The binder, an antibody Fv, covered a patch of a DUF1330 domain-containing protein from Burkholderiales where a strand runs through an exposed loop into a helix, with neighboring strands alongside. All complexes described here were modeled, and every binding outcome is a prediction drawn from them.

Target sequence: MAAYAIGFITAHNTDWQKEYGEKMPAVFARHQGKVLAKSGAQKLEGDLQVGAMVVVVEFPTAEHAQAWYTDPEHEHLKQLRRTGADFDLILVNGI

Starting design: VH: QVQLQQPGAELVKPGASVKLSCKASGYTDKHAKMNWVKQRPGQGLEWIGNVYTANGDTNYNEKFKNKATLTVDTSSSTAYMQLSSLTSDDSAFYYCVRVDKRGDFYWGQGTLVTVSA VL: EIVMTQAAPSVPVTPGESVSISCRSSKSLLSDYGTIFLNWFLQRPGQSPQLLIYRLSNRFSGVPDRFSGSGSETAFTLRTSRVEAEDVGVYYCMQSHDTRPTFGSGTKLELK

Predicted structure:
């Protein structure tokens, strides 16, 4: 059963973005993550706070997504991102 | 509330060096960039460089890399800019500007450097 | 280097009017993560600059709500409604997109 990581990001500076953008694709590939969307969101109804950009990533299973989230290189990249962005991340199961 | 304390004025002779201080207080975040900005009287703003307060790493505007040296003393929460080989072109206000990790900008009141024989 | 252009060096206003101040950048200020890194500062006579608007449209704490910022990736507007005497000064746009930030040349707001 596929799993979907959905992230909501607001960047406060750009200091972290080059390294993060260059290195994260390899971390996704290691865990079979596929970026399906990376854009601002159009609000159709409700009051959800979505940040400046929404990212959607598909994984083969929730276990793949968990392995991606705890990957040691990803831990470094999380710490880097946290120096200059707010980020909310949820994981949902597919049908 | 973040506050930056700078000396009001410095009178120096041509050819000398001066070291300007900027003492920061009232912040809870120890990770910031201290920027320095030049403004000649009646003129615009010119970025000189910055220093990361956590580790002392620097970035310089190429125009100033042989003029300014930026340092930080984390124990006293004080950033410094040394200006060397002073000429009348260096007469200006010099501001420190603290930029925290959330991207908020806090300006000091500036130090007026006057280079006069 | 990103060049910031403020074409109007001054804007005369009558107290109580609305006014807009324009700024352009030579390159997009949109980061890969959706934020536009354009900031506005006011320098009142005899004072250091102070932050008004950060990351395009966010008012800094304590800034009156008559100030607003808007724009695209390369064209930006600062608007203030019901201009007051304390609004007199020089307005600078500044990009924080690159490692080297750059300022516009400033637009002086003057009461007629």

Numbering is sequential along each chain rather than following an antibody scheme. Binder residues are marked heavy or light, and all others belong to the target. At the start, light CDR-L1 lay across Ile9, the Ala11–Thr14 stretch and the helix bearing Trp16 and Gln17, while the heavy chain reached Asp15 and Asp86.

## Round 1: heavy Arg102Trp

With heavy Arg102Trp in CDR-H3, predicted binding weakened. The arginine had formed a salt bridge with Asp86, whereas the tryptophan rested against His12. The new ring contact apparently did not repay the loss of the charge pair, and the starting design was retained.

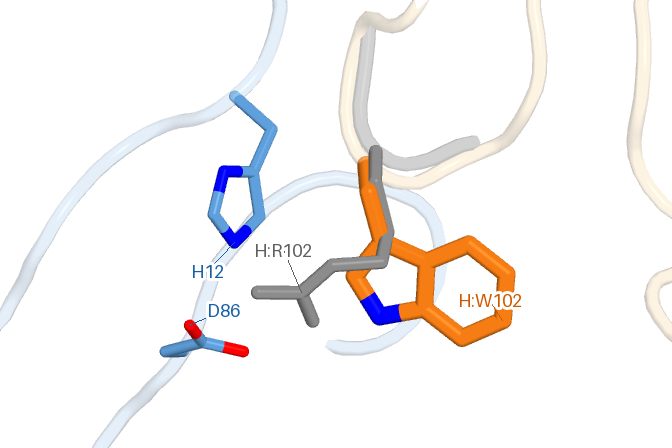
Heavy Arg102Trp near His12 and Asp86, with the old side chain gray, the new one orange and target residues blue, as in all close-ups. The close-ups each come from a single predicted structure, whose polar contacts are dashed; a bond that most other predictions lack is treated as absent in the text.

## Round 2: light Tyr33Ile and Arg55His

For the variant combining light Tyr33Ile and Arg55His, predicted binding deteriorated sharply. Light Tyr33, in CDR-L1, had packed against Ile9, Trp16, Gln17, Tyr20, Lys38 and Met53, and light Arg55, in CDR-L2, had lain against His12 and hydrogen-bonded to it. The variant could not be placed reliably on the target, so its contacts were unknown. Neither edit could be blamed individually, and both were dropped.

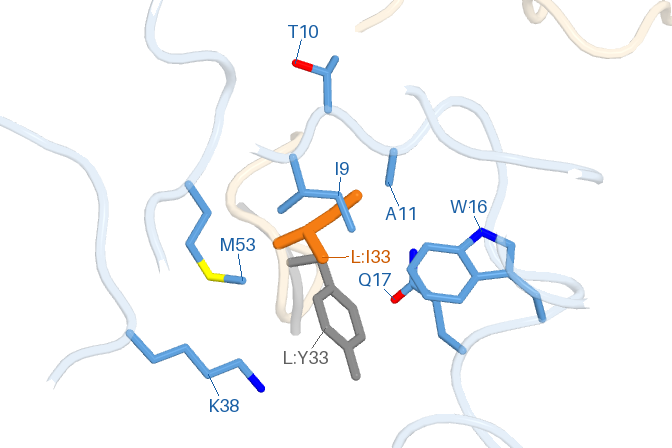
Light Tyr33Ile, with the variant laid onto the earlier design's pose, near Ile9, Trp16, Gln17 and Met53.

## Round 3: light Tyr33Leu

With light Tyr33Leu alone, the binder was predicted to grip the target far worse. Again, no trustworthy binding arrangement emerged. Leucine is hydrophobic but lacks tyrosine's reach, flat ring and hydroxyl, which suggested that this largely nonpolar patch needed more than hydrophobicity. The tyrosine stayed.

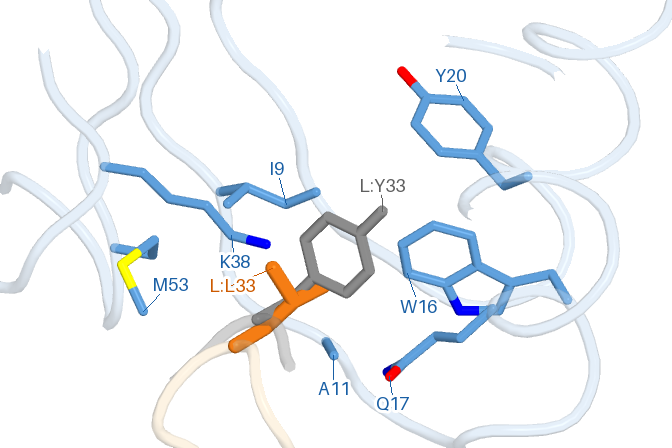
Light Tyr33Leu with Ile9, Trp16, Tyr20 and Met53.

## Round 4: light Gly34Leu and Thr99Lys

The form carrying light Gly34Leu and Thr99Lys gripped the target more tightly in the model. Light Gly34, in CDR-L1, had only grazed Ala52 and Met53, whereas the leucine packed against the strand residues Ser39 and Met53. Light position 99, in CDR-L3, made no lasting target contact with either side chain. Nearby, light Ser31 gained a hydrogen bond to Gln17, and light Tyr33 lost touch with Lys38.

Added nonpolar packing by the leucine was the likelier explanation, although the edits were never separated. Both were carried forward.

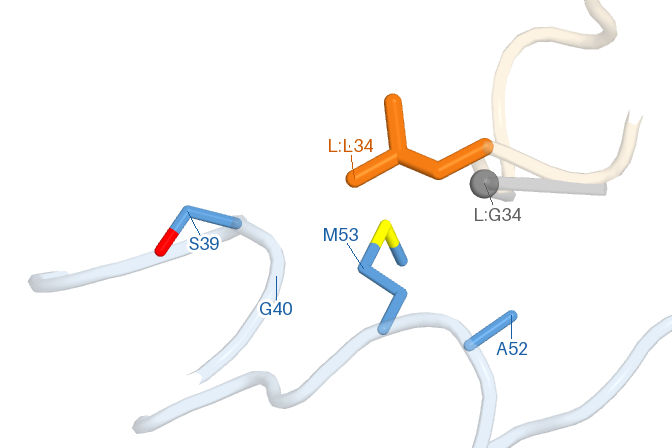
Light Gly34Leu with Ser39, Gly40, Ala52 and Met53.

## Round 5: light Tyr33Thr

The light Tyr33Thr variant was expected to bind more weakly than the best design so far. Threonine still touched Trp16 and Met53, reached Ala11 and hydrogen-bonded to Gln17, but the packing on Ile9 was gone, as was the bond from light Ser31 to Gln17. A small polar residue probably could not replace the ring's broad surface, and the edit was discarded.

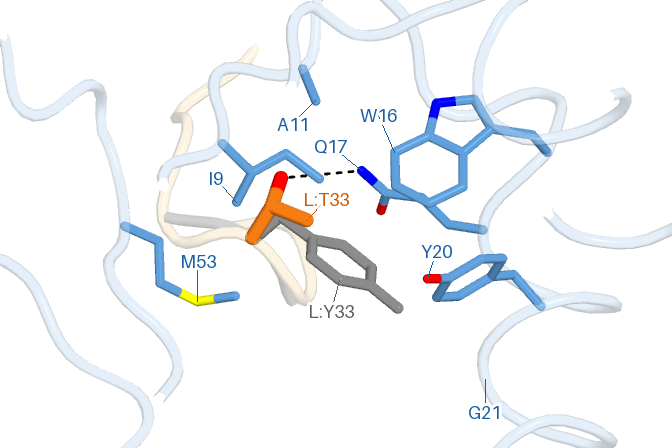
Light Tyr33Thr with Ile9, Ala11, Trp16, Gln17 and Met53.

## Round 6: light His97Ser

The effect of light His97Ser, in CDR-L3, was to reduce predicted binding. Both residues made a backbone hydrogen bond to Thr14, but the variant lost the bond between light Ser31 and Gln17. The smaller side chain may have supported the neighboring loop less well. The edit was not kept.

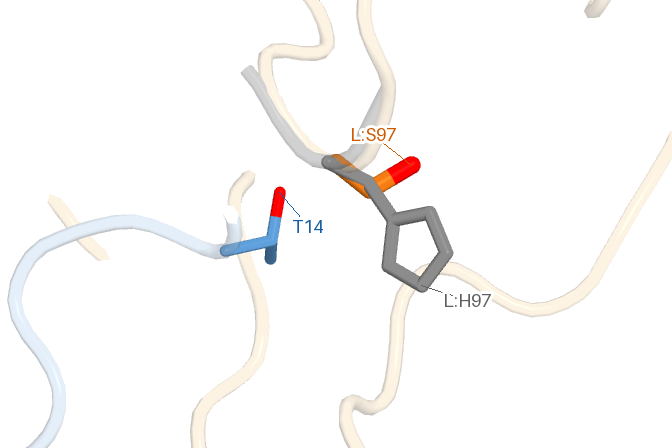
Light His97Ser beside Thr14.

## Round 7: heavy His31Tyr

With heavy His31Tyr in CDR-H1, predicted binding held steady. The histidine had no consistent target contact at this stage, and the tyrosine packed against the helical Thr83. This apparently peripheral contact added little, so the histidine remained.

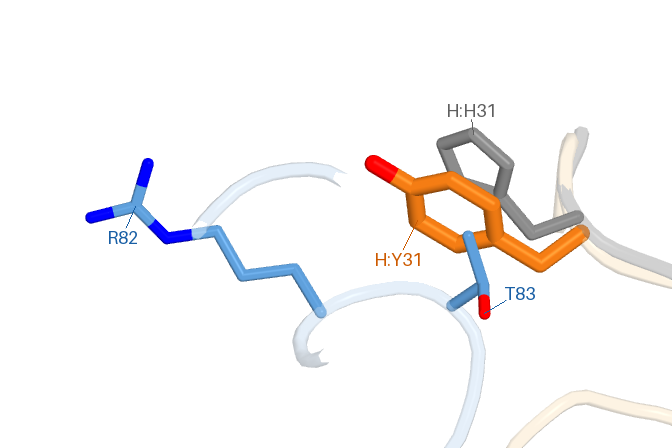
Heavy His31Tyr near Arg82 and Thr83.

## Round 8: light His97Phe

For the light His97Phe variant, modeled binding to the target improved. The backbone hydrogen bond to Thr14 was unchanged, so the contacts did not explain the gain. Given the result with serine, a bulky, nonpolar ring may have braced the binder's loops better. The edit joined the best design so far.

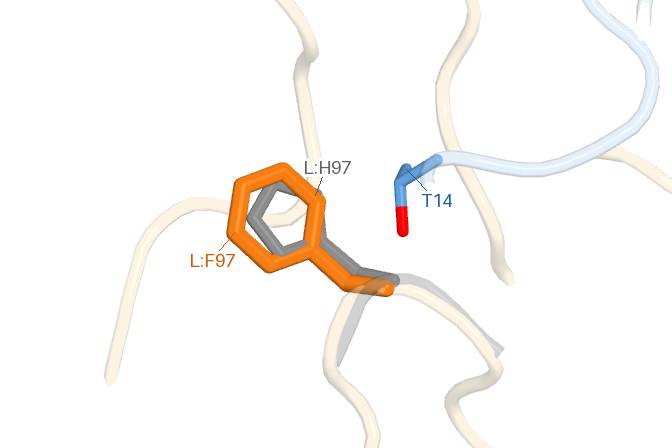
Light His97Phe beside Thr14.

## Round 9: heavy Tyr52Arg

With heavy Tyr52Arg in CDR-H2, the binder was predicted to grip the target about the same. A hydrogen bond to Asp15 became a salt bridge. Heavy Lys33 already paired with that carboxylate, so another positive charge may have been redundant. The tyrosine was kept.

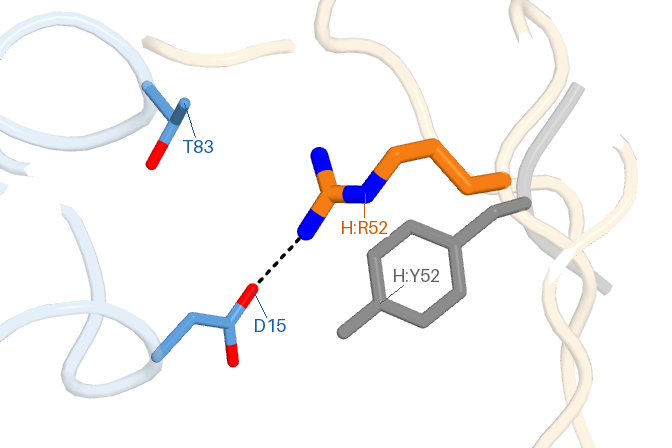
Heavy Tyr52Arg near Asp15 and Thr83.

## Round 10: heavy Lys101Arg

The heavy Lys101Arg form gripped the target about as tightly in the model. This CDR-H3 lysine had only brushed His12, Asn13 and Arg82–Gly84. Arginine hydrogen-bonded to the backbone of Arg82 and Ala85, packed on Thr83 and formed a salt bridge with Asp86. Such polar contacts can cost as much in lost hydration and flexibility as they return, which may explain the tie. The edit was not adopted.

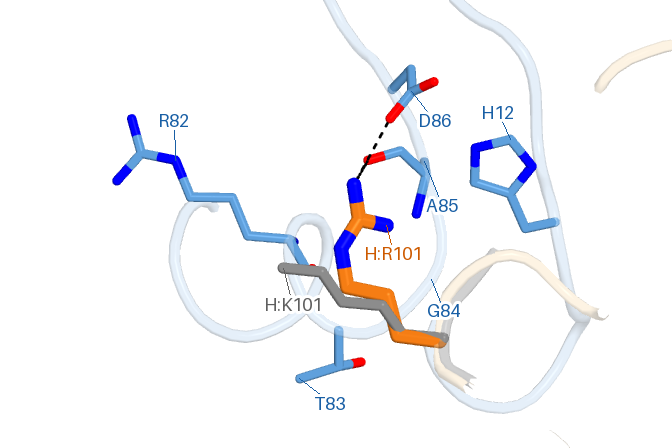
Heavy Lys101Arg with His12, Arg82, Thr83, Ala85 and Asp86.

## Round 11: light Ser31Asp

The light Ser31Asp variant was expected to bind more strongly than the best design so far. The aspartate, in CDR-L1, preserved the serine's hydrogen bond to Gln17 and also packed against that residue. A carboxylate is a good acceptor for a glutamine amide, and the longer side chain plausibly fitted more closely. The edit was carried forward.

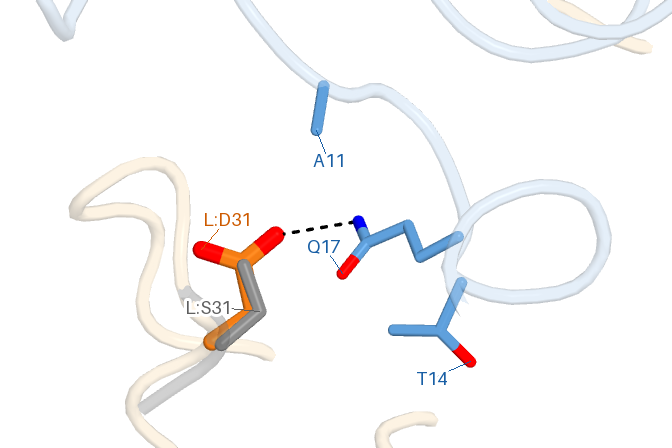
Light Ser31Asp with Ala11, Thr14 and Gln17.

## Round 12: light Phe37Arg

What light Phe37Arg did was cut predicted binding severely. The CDR-L1 phenylalanine had lain along Ala11, His12, Asn13 and Thr14. Arginine kept this packing and added hydrogen bonds to the backbone of Ala11 and His12. Elsewhere, heavy Lys101 met Thr83, heavy Arg102 gained a backbone hydrogen bond to His12, and light Asp31 touched Thr14, while heavy Tyr52 lost its bond to Asp15 and light Arg55 its packing on His12.

The added contacts were a poor guide. Enclosing a flexible, charged group where a rigid ring had sat was probably costly, and the edit was rejected.

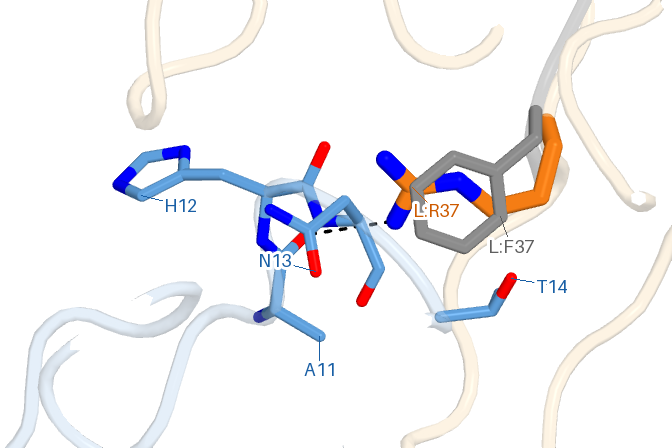
Light Phe37Arg with Ala11, His12, Asn13 and Thr14.

## Round 13: light Tyr33Val

With light Tyr33Val, predicted binding weakened greatly. Valine packed on Ile9, Ala11 and Met53 but no longer on Trp16 or Gln17, and hydrogen bonds gained from heavy Arg102 and light Arg55 to His12 did not compensate. The tyrosine, which stayed, seemed valuable for spanning strands and helix together. Threonine, similar in size to valine, may have suffered less because it still engaged the helix.

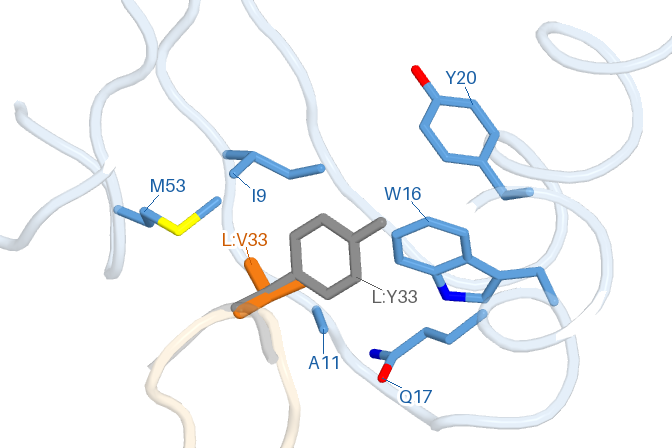
Light Tyr33Val with Ile9, Ala11, Trp16, Gln17 and Met53.

## Round 14: heavy Tyr52Leu

For the heavy Tyr52Leu variant, predicted binding persisted essentially unchanged. Leucine gave up the hydrogen bond to Asp15 and found no stable contact in its place. As neither removing this bond nor converting it to a salt bridge mattered, the position appeared to contribute little. The edit was not taken up.

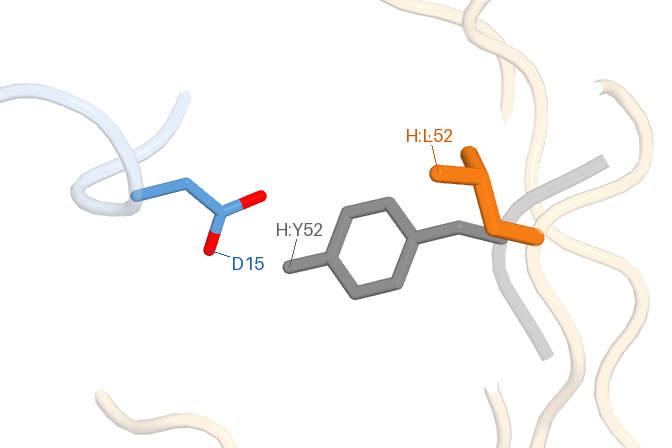
Heavy Tyr52Leu near Asp15.

## Round 15: light Asp32Lys

With light Asp32Lys in CDR-L1, the binder was predicted to grip the target worse. Both residues only skimmed Gln17 and Met53, with lysine also approaching Gly21, so direct contacts did not account for the loss. The charge reversal may have disturbed local electrostatics or the loop's shape. The aspartate was retained.

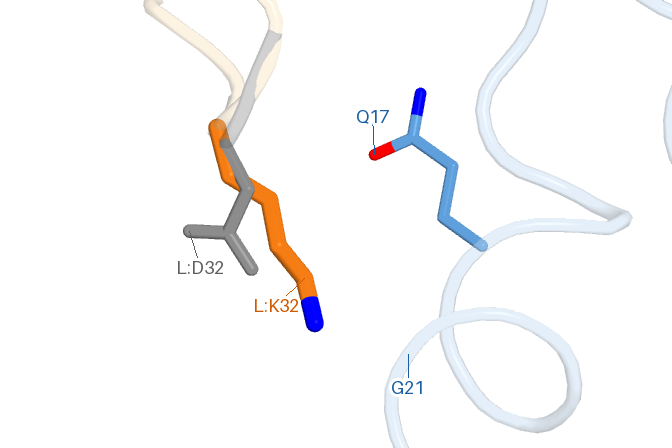
Light Asp32Lys near Gln17 and Gly21.

## Round 16: light Thr35Ser

The light Thr35Ser form gripped the target about as tightly in the model. The CDR-L1 threonine had by now only marginal contact with Ala11 and Ala52. Serine hydrogen-bonded to the Ala11 backbone, as threonine had at the start, and heavy Arg102 and light Arg55 gained hydrogen bonds to His12. Either small hydroxyl residue seemed adequate, and the threonine stayed.

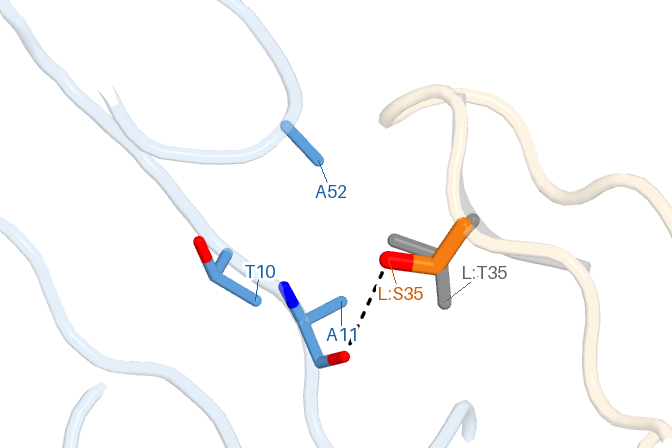
Light Thr35Ser with Thr10, Ala11 and Ala52.

## Round 17: heavy Lys33Tyr

The heavy Lys33Tyr variant was expected to bind more weakly than the best design so far. The CDR-H1 salt bridge with Asp15 gave way to a glancing contact, and heavy Tyr52 also lost its bond to Asp15. Since that bond had appeared dispensable in round 14, the missing charge pair was the more probable cause. The edit was dropped.

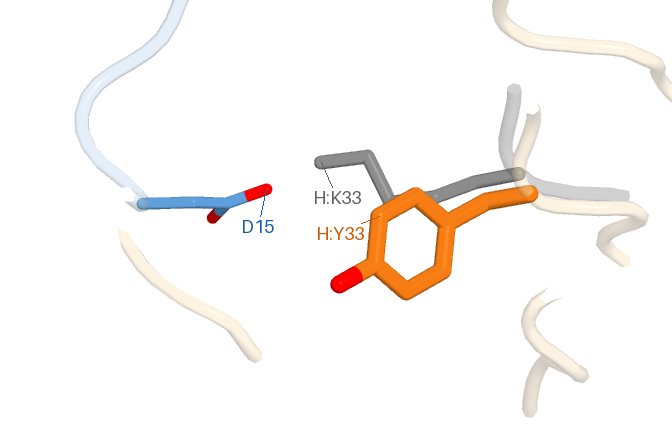
Heavy Lys33Tyr beside Asp15.

## The final design and the target's preferences

The best design overall came from round 11 and carried light Ser31Asp, Gly34Leu, His97Phe and Thr99Lys. Its interface was modeled with confidence, and its predicted binding was far better than at the start.

Final design: VH: QVQLQQPGAELVKPGASVKLSCKASGYTDKHAKMNWVKQRPGQGLEWIGNVYTANGDTNYNEKFKNKATLTVDTSSSTAYMQLSSLTSDDSAFYYCVRVDKRGDFYWGQGTLVTVSA VL: EIVMTQAAPSVPVTPGESVSISCRSSKSLLDDYLTIFLNWFLQRPGQSPQLLIYRLSNRFSGVPDRFSGSGSETAFTLRTSRVEAEDVGVYYCMQSFDKRPTFGSGTKLELK

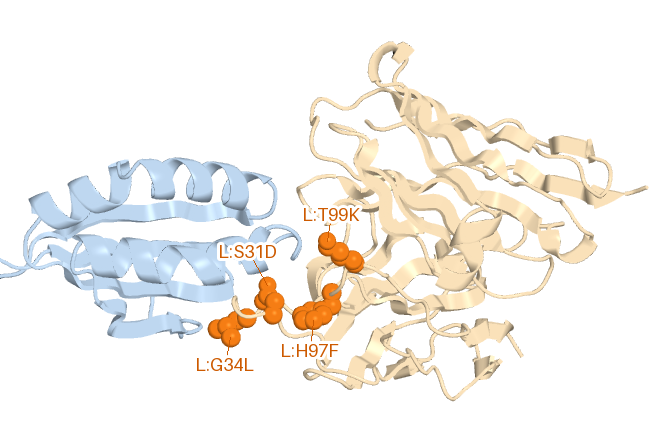
The whole final complex, with the target pale blue, the binder pale orange and side chains that differ from the start as orange spheres.

The predictions favored an interface carried mainly by light CDR-L1: tyrosine at light 33 spanning Ile9, Trp16, Gln17 and Met53, and phenylalanine at light 37 along Ala11–Thr14. Around these rings, they favored aspartate at light 31 for Gln17, aspartate over lysine at light 32, and a bulky nonpolar ring at light 97 near Thr14. Leucine at light 34 against Ser39 and Met53 was also favored, though tested only alongside light Lys99.

On the heavy chain, the predictions favored lysine at position 33 to pair with Asp15. They also preferred arginine to tryptophan at heavy 102, although in the final model it packed on His12 without its original salt bridge. Heavy 31, 52 and 101 and light 35 tolerated the substitutions tried, and extra contacts there brought no predicted gain. The changes to avoid were smaller, nonaromatic residues at light 33, arginine at light 37, serine at light 97, and loss of the positive charge facing Asp15.